# Editing a nanobody against a LytTR-type domain

The target is an HTH LytTR-type domain-containing protein from Lactobacillales.

Target sequence: MKINYLWDTNYAKNEIRVQLHPSNQNLKINITSKQQLEVIDPKNQRHLNLDHQQILLIEAMDNLSKIYTIDNRIYYVRGRLKDLEYLAGEKIFRINNSLILNLNEVQSFKSGKYARLEVQTNDDQIFVVSRHYAKQIREIL

Starting nanobody, numbered sequentially along the chain: QLQLVESGGGLVQAGGSMRLSCAASRNIGYYSVGWHRQAPGKQRELVAKINFDEIDYADSVKGRFTISRDNTKNTVYLQMNSLKVEDTAVYYCAAWGIQSEREYWGQGTQVTVSS

Predicted starting complex, target first:
Amino acid sequence: MKINYLWDTNYAKNEIRVQLHPSNQNLKINITSKQQLEVIDPKNQRHLNLDHQQILLIEAMDNLSKIYTIDNRIYYVRGRLKDLEYLAGEKIFRINNSLILNLNEVQSFKSGKYARLEVQTNDDQIFVVSRHYAKQIREIL
Amino acid sequence: QLQLVESGGGLVQAGGSMRLSCAASRNIGYYSVGWHRQAPGKQRELVAKINFDEIDYADSVKGRFTISRDNTKNTVYLQMNSLKVEDTAVYYCAAWGIQSEREYWGQGTQVTVSS
């Protein structure tokens, strides 16, 4: 089953729209707010559940994604960034080909060259939001 | 905004030792931190670099210099042993983030090695 997430500021903050083909009108849909992600601690290879709110950014690797937390810990999760795009529901949004960023950690932003967006995080790092994502992210910020 | 302050420089005899400190105004756990130096009339060169995965040294200082990090003090150190006159330079601390979109630099500290 294919699921697409579309962000639209015309919806109320407590509103979800589910759009289905009529052949699926008997489909049971369970909507849950996931707040944790299963991750692997590289120090001991143990699996644990990480609170989504602890994520600062997620960096693309080959078969894994590298998670940096707000409190300076590193974890790994299986899958590519596209498999993690559901986190956008908590403003943890893809910003370019290599990164997903927790937009709640952005302290300031400005226009960049070529329709890109420059964001500064609370720890003073600077990231560039590519043209593809910049318009939507500016509306969220 | 992240600020870096170097300390520990000064005058030392050849063969001696010195430790430089780079104090950060906040936690720099995800930053790469490097020591660079610039001798009179020469270009600035990277001396040592540390991040959470690896440490690198310039060939000219391997075995003599050691970079280390104390995350509880937000400080990066450069221990310099067996100093030579050619190590005389202004030493700069620099930090850059995961995508290196902005570099932060200290003002530098003078190290003078006398023969």
């Amino acid at each position: 089953m294919k699921i697409n997430y579309l962000w639209d500021t015309n919806y109320a903050k407590n509103e979800i729209r589910v759009q289905l083909h009529p052949s699926n009108q008997n489909l049971k849909i369970n909507i849950t707010s996931k707040q944790q992600l299963e991750v692997i601690d590289p120090k001991n290879q143990r699996h644990l559940n990480l609170d989504h709110q602890q994520i600062l950014l997620i960096e693309a690797m080959d078969n894994l994604s590298k998670i940096y937390t707000i409190d300076n810990r590193i974890y790994y999760v299986r899958g590519r960034l596209k498999d993690l795009e559901y986190l956008a529901g908590e403003k943890i949004f893809r910003i370019n080909n290599s990164l997903i960023l927790n937009l709640n950690e952005v302290q300031s932003f400005k226009s960049g060259k070529y329709a890109r967006l420059e964001v500064q995080t609370n720890d003073d790092q600077i990231f560039v939001v590519s043209r593809h994502y910049a318009k939507q992210i500016r509306e969220i910020l | 905004q992240l600020q870096l302050v170097e300390s520990g420089g000064g005058l030392v005899q050849a063969g001696g030792s010195m430790r430089l400190s780079c104090a950060a105004s906040r936690n720099i756990g995800y930053y790469s931190v490097g020591w660079h130096r610039q001798a009179p009339g020469k270009q600035r060169e990277l001396v040592a670099k540390i991040n959470f995965d690896e440490i690198d040294y310039a060939d000219s200082v391997k075995g003599r210099f050691t970079i280390s990090r104390d995350n509880t003090k937000n400080t990066v150190y450069l221990q310099m042993n067996s100093l030579k006159v050619e190590d005389t330079a202004v030493y700069y601390c620099a930090a850059w983030g995961i995508q290196s979109e902005r570099e932060y630099w200290g003002q530098g500290t003078q190290v003078t090695v006398s023969s």

All structures and binding effects here come from computation, not experiment.

## 1. Y30F/I98T

Q: After Y30F/I98T, does predicted binding go down?

A: Yes, it falls sharply, so the starting design stays. In the binder's CDR1, Tyr30 lies against target Leu56, Tyr68 and Ile74 and hydrogen-bonds to the backbone of Thr69, Asn72 and Arg73. In CDR3, Ile98 rests on target Leu57 and Tyr68. The variant cannot be placed reliably. Losing the hydroxyl, making a hydrophobic contact smaller and more polar, or both could be responsible.

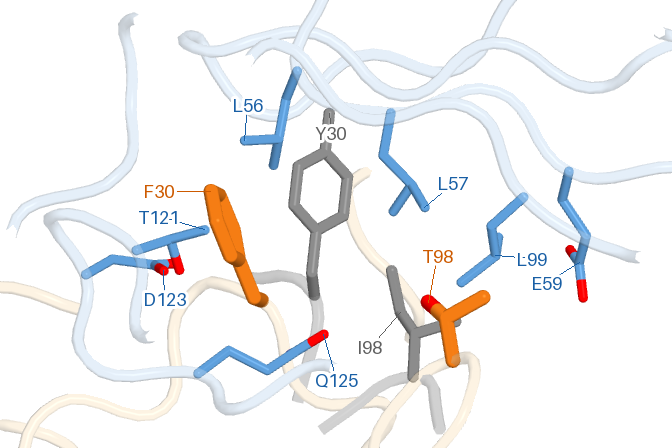
Y30F/I98T, with old side chains gray, new ones orange, and target residues including Leu56, Leu57 and Gln125 blue. Dashes in these pictures mark polar contacts in a single prediction; the discussion ignores those that don't recur across predictions.

## 2. Y31W/Q99S

Q: Is predicted binding impaired by Y31W/Q99S?

A: Not at all; it is enhanced, and both edits carry forward. Binder Tyr31 hydrogen-bonds to the target backbone from Asp123 to Gln125, whereas Trp31 lays its larger ring against Asp123 and Gln125. In CDR3, Ser99 gives up glutamine's contacts with target Ser98 and Leu99, keeps Phe127, and hydrogen-bonds to Gln125 and Ile126. The shorter side chain may let the loop approach this strand, but neither edit can be credited alone.

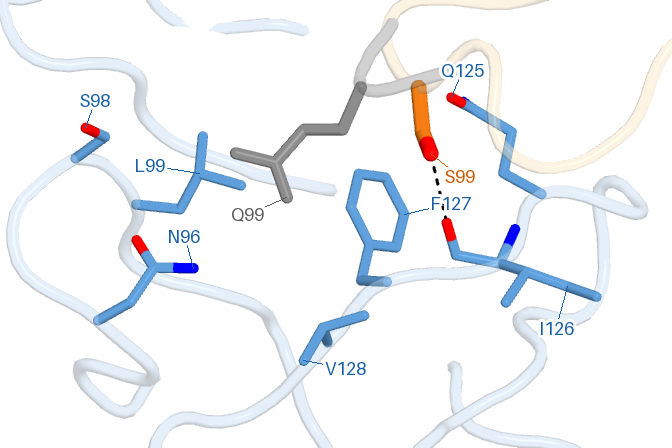
Q99S among target Ser98, Leu99, Gln125, Ile126 and Phe127.

## 3. Y30L

Q: Should Y30L be considered a gain-of-binding variant?

A: No, it is predicted to lose binding against the best design so far. Leucine still meets target Tyr68, Asn72 and Ile74, but cannot make tyrosine's hydrogen bond to Gln125. Binder Asn27 also lets go of target Asn72. This patch may prefer a broad, flat ring, and Tyr30 stays.

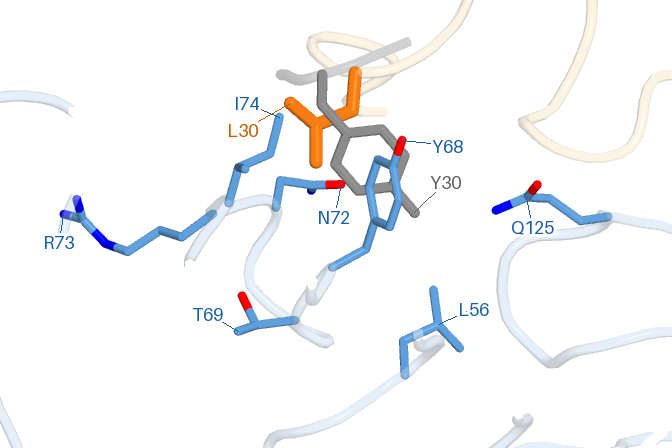
Y30L beside target Tyr68, Asn72, Ile74 and Gln125.

## 4. N27D

Q: Which bin does N27D belong in: stronger binder, weaker binder, or no change?

A: Essentially no predicted change, and the edit is not kept. At this CDR1 position, both residues touch target Asn72 and hydrogen-bond to it through their own backbone. That bond needs no particular side chain, which may be why the added charge is tolerated.

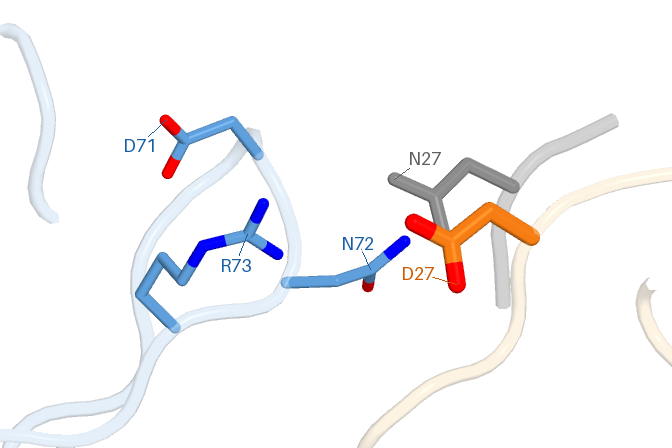
N27D near target Asp71, Asn72 and Arg73.

## 5. Y30F/R102K

Q: Does Y30F/R102K lower predicted binding?

A: No, it stays about level, and neither edit is adopted. Binder Phe30 loses the hydrogen bond to target Gln125, but keeps Tyr68, Asn72 and Ile74 and adds Leu56. In CDR3, Lys102 touches target Ile126 as arginine does.

Set beside Y30L, this suggests that the ring matters more than its hydroxyl. It also casts suspicion on I98T in the first variant, although that variant has a different background.

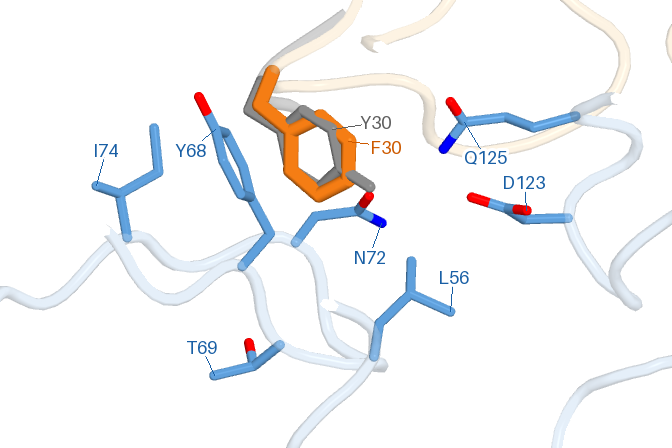
Y30F with target Leu56, Tyr68, Asn72, Ile74 and Gln125.

## 6. G29K

Q: Is binding impaired by G29K?

A: No, predicted binding is enhanced, making this the best design so far. Gly29 in CDR1 only grazes target Asn72. Lys29 rests against it, bonds to it through its own backbone, and adds a hydrogen bond to the backbone of target Ile70. Lysine's reach plausibly secures this target loop.

The whole binder also shifts. Its Tyr30 now reaches target Leu56 and Ile70, while its Leu2 loses a bond to target Asp124 and its Arg26 leaves target Asp123.

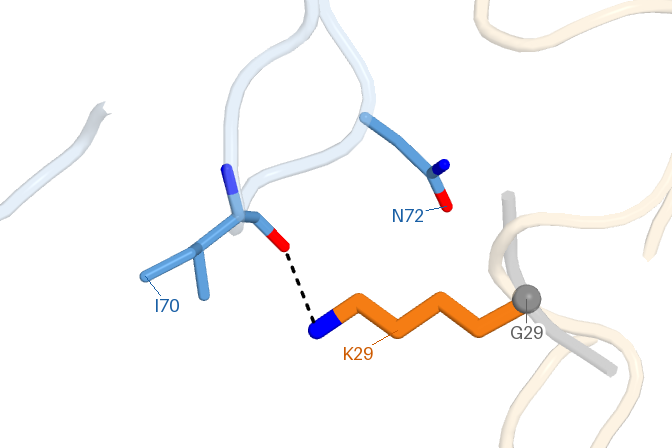
G29K by target Ile70 and Asn72, with the old binder laid onto the new pose.

## 7. Y30K/W31Q

Q: Does Y30K/W31Q count as a gain-of-binding variant?

A: No, predicted binding drops heavily, and both edits are discarded. Binder Lys30 keeps much of tyrosine's network and adds a hydrogen bond to target Asn72. Binder Gln31, however, loses tryptophan's bond to the target Asp123 backbone and scarcely reaches Gln125. The salt bridge from binder Arg26 to target Asp124 also breaks. Replacing two rings with flexible polar chains probably loosens CDR1.

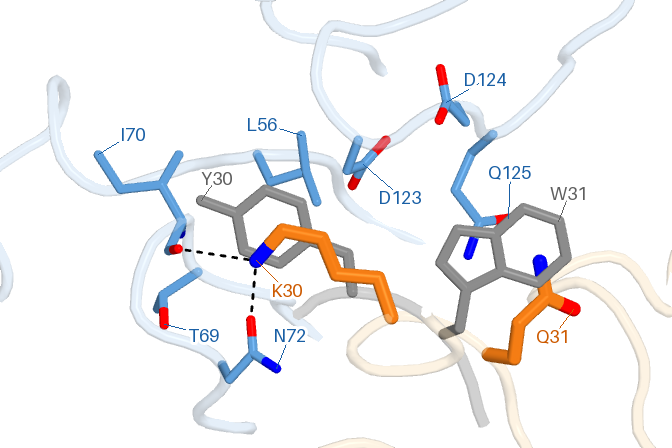
Y30K/W31Q facing target Leu56, Ile70, Asn72, Asp123 and Gln125.

## 8. R26K/Y30I

Q: How would you sort R26K/Y30I: stronger binder, weaker binder, or no change?

A: A much weaker binder, by prediction, so it is set aside. Arg26 in CDR1 forms a salt bridge with target Asp124, which Lys26 hardly contacts despite carrying the same charge. Binder Ile30 keeps target Leu56, Asp123 and Gln125 but loses Ile70. Arginine's broad charged tip and tyrosine's length may both matter; the pair cannot separate them.

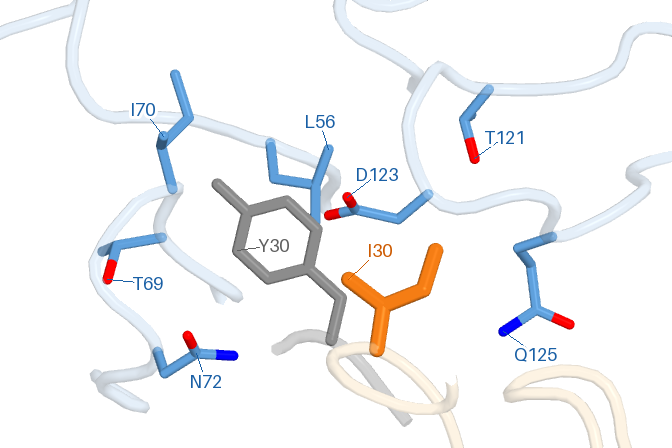
Y30I among target Leu56, Ile70, Asp123 and Gln125.

## 9. R26Y/F52L

Q: After R26Y/F52L, does binding go down?

A: Yes, it is predicted to go far down, and neither edit is kept. Tyrosine cannot replace binder Arg26's salt bridge to target Asp124. Leucine offers less surface than Phe52 in CDR2, which spans target Leu56, Tyr68, Asn72, Arg73 and Ile74. With no dependable structure for the variant, either explanation remains an inference.

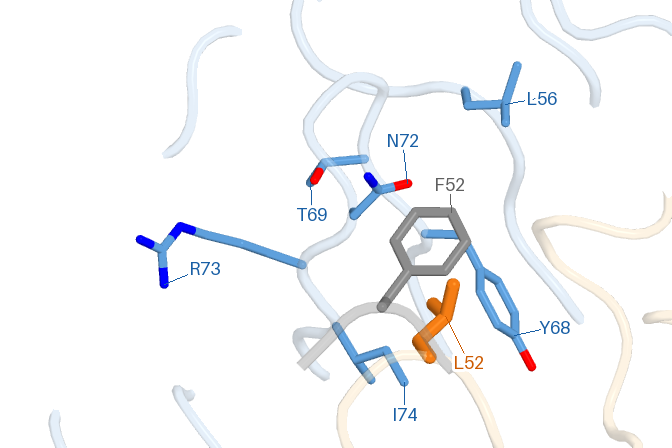
F52L beside target Leu56, Tyr68, Asn72, Arg73 and Ile74.

## 10. N51F

Q: Does N51F impair binding?

A: No, predicted binding is roughly preserved, and the best design so far stands. Asn51 in CDR2 only brushes target Tyr68 and Ile74. Phe51 settles against that tyrosine, but binder Ile98 loses its own contact with it. One hydrophobic contact seems simply to replace another.

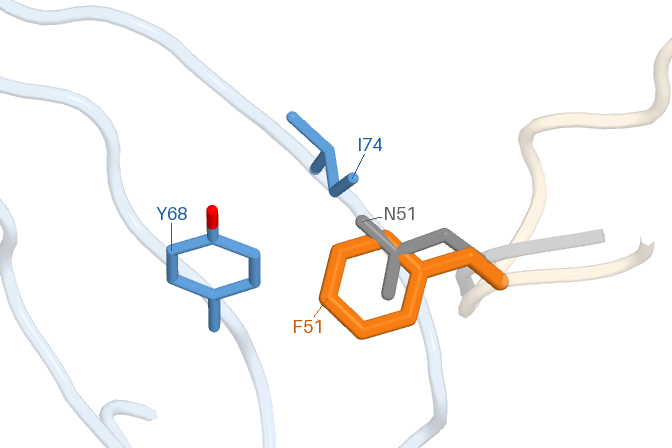
N51F next to target Tyr68 and Ile74.

## 11. S99E

Q: Should we call S99E a gain-of-binding variant?

A: No, it suffers a large predicted loss, so serine stays. Binder Ser99 sits against target Phe127, and with glutamate no reliable arrangement emerges. The similarly sized glutamine fits here in the starting design, so negative charge beside a hydrophobic ring is a likelier problem than length alone, though the binder has since shifted.

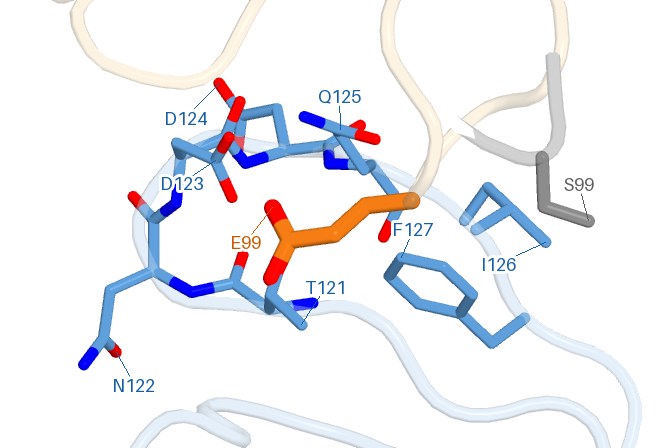
S99E laid onto the earlier design's pose, near target Asp124, Gln125, Ile126 and Phe127.

## 12. S32A/S99D

Q: Where does S32A/S99D belong: stronger binder, weaker binder, or no change?

A: A far weaker predicted binder, and it is dropped. Its placement is too uncertain to show new contacts. Binder Ser32 has no lasting contact with the target, while Asp99 again brings an acid to the position beside target Phe127. That fits the charge explanation, although S32A could also disturb CDR1 from within.

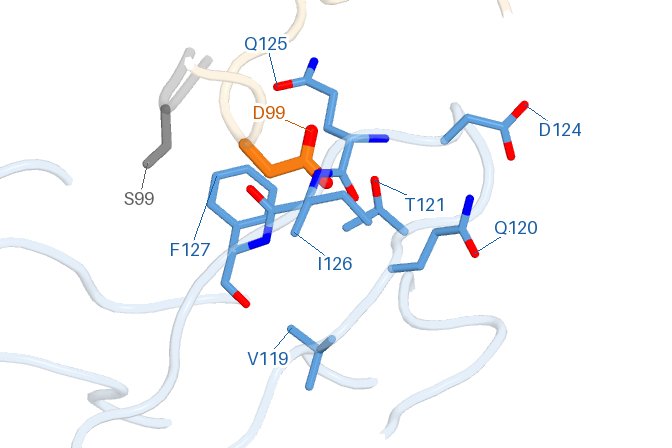
S99D laid onto the earlier design's pose, with target Asp124, Gln125, Ile126 and Phe127.

## 13. W31L/D53I

Q: With W31L/D53I, does predicted binding fall?

A: Yes, steeply, and both edits are left behind. Asp53 in CDR2 forms a salt bridge with target Lys43 and hydrogen-bonds to the Ile74 backbone; an isoleucine side chain can do neither. Leucine likewise lacks the ring and hydrogen-bond donor that binder Trp31 offers target Gln125 and Asp123. The variant has no trustworthy pose, and either loss could explain the result.

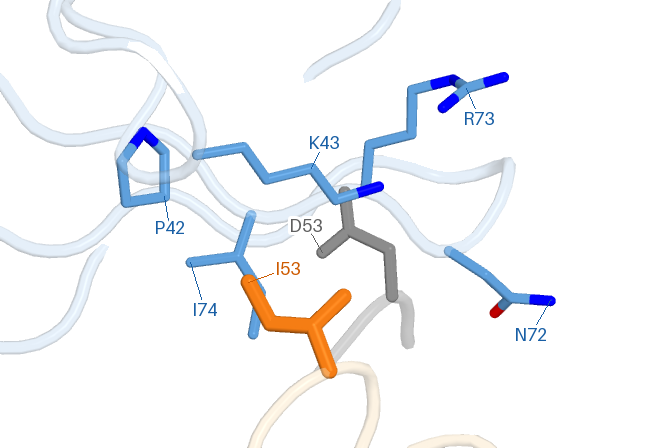
D53I near target Lys43, Asn72, Arg73 and Ile74.

## 14. W96F/R102Q

Q: Is predicted binding impaired by W96F/R102Q?

A: On the contrary, it is enhanced, and both CDR3 edits join the best design so far. In the shifted pose, binder Arg102 no longer holds the target steadily. Gln102 lies along target Gln125 and Ile126 and hydrogen-bonds to the backbone of Asp124 and Ile126. An amide both donates and accepts hydrogen bonds, which should suit an exposed strand.

Binder Ser99 also gains a hydrogen bond to target Glu59 and a contact with target Leu99. That nearby glutamate may help explain why acids fare poorly in serine's place. Neither residue at binder position 96 makes a persistent contact, but W96F could help indirectly by reshaping the loop.

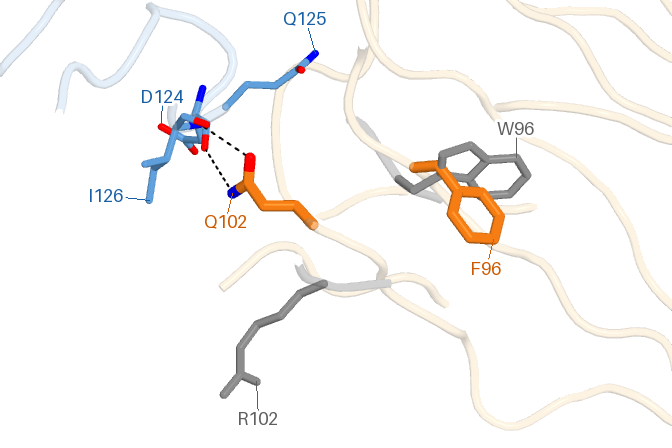
W96F/R102Q with target Asp124, Gln125 and Ile126.

## 15. S100G

Q: Should S100G be considered a gain-of-binding variant?

A: No, it loses a great deal of predicted binding and is not kept. Binder Ser100 only skims target Gln125 and Ile126, and the variant cannot be positioned with confidence, so the contacts do not explain the loss. Glycine may make CDR3 too flexible.

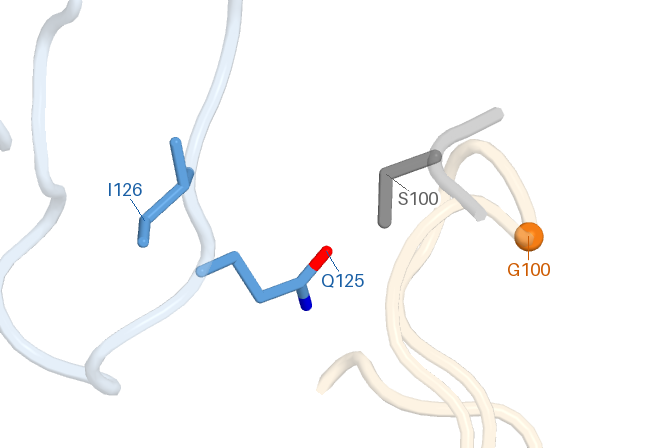
S100G laid onto the earlier design's pose, beside target Gln125 and Ile126.

## What this target wants

The best design overall carries G29K/Y31W/W96F/Q99S/R102Q. It is predicted to bind far better than the start, with a confidently modelled interface.

Final sequence: QLQLVESGGGLVQAGGSMRLSCAASRNIKYWSVGWHRQAPGKQRELVAKINFDEIDYADSVKGRFTISRDNTKNTVYLQMNSLKVEDTAVYYCAAFGISSEQEYWGQGTQVTVSS

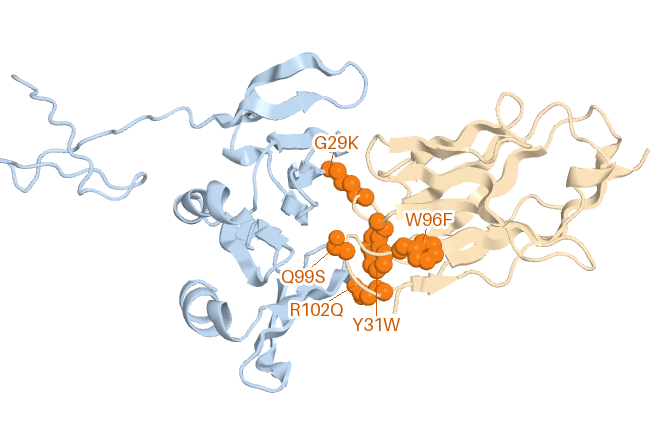
The final complex, with the target pale blue, the binder pale orange, and side chains that differ from the start as orange spheres.

In CDR1, the predictions favor arginine at 26 to pair with target Asp124, and lysine at 29 to reach target Ile70 and Asn72. They also favor aromatic rings at 30 and 31, against target Leu56, Ile70, Asp123 and Gln125.

In CDR2, they favor keeping Phe52 on the hydrophobic patch of target Leu56, Tyr68 and Ile74. Beside it, the binder's acidic Asp53 and Glu54 pair with target Lys43 and Lys66, respectively.

In CDR3, they favor hydrophobic Ile98 against target Leu57 and Tyr68, small neutral Ser99 by target Glu59, and Gln102 along the target backbone at Asp124 and Ile126.

The predictions argue most directly against leucine at binder position 30, an acid at 99 and glycine at 100. They also discourage replacing binder Arg26, Trp31, Phe52, Asp53 or Ile98, although that evidence comes only from paired edits.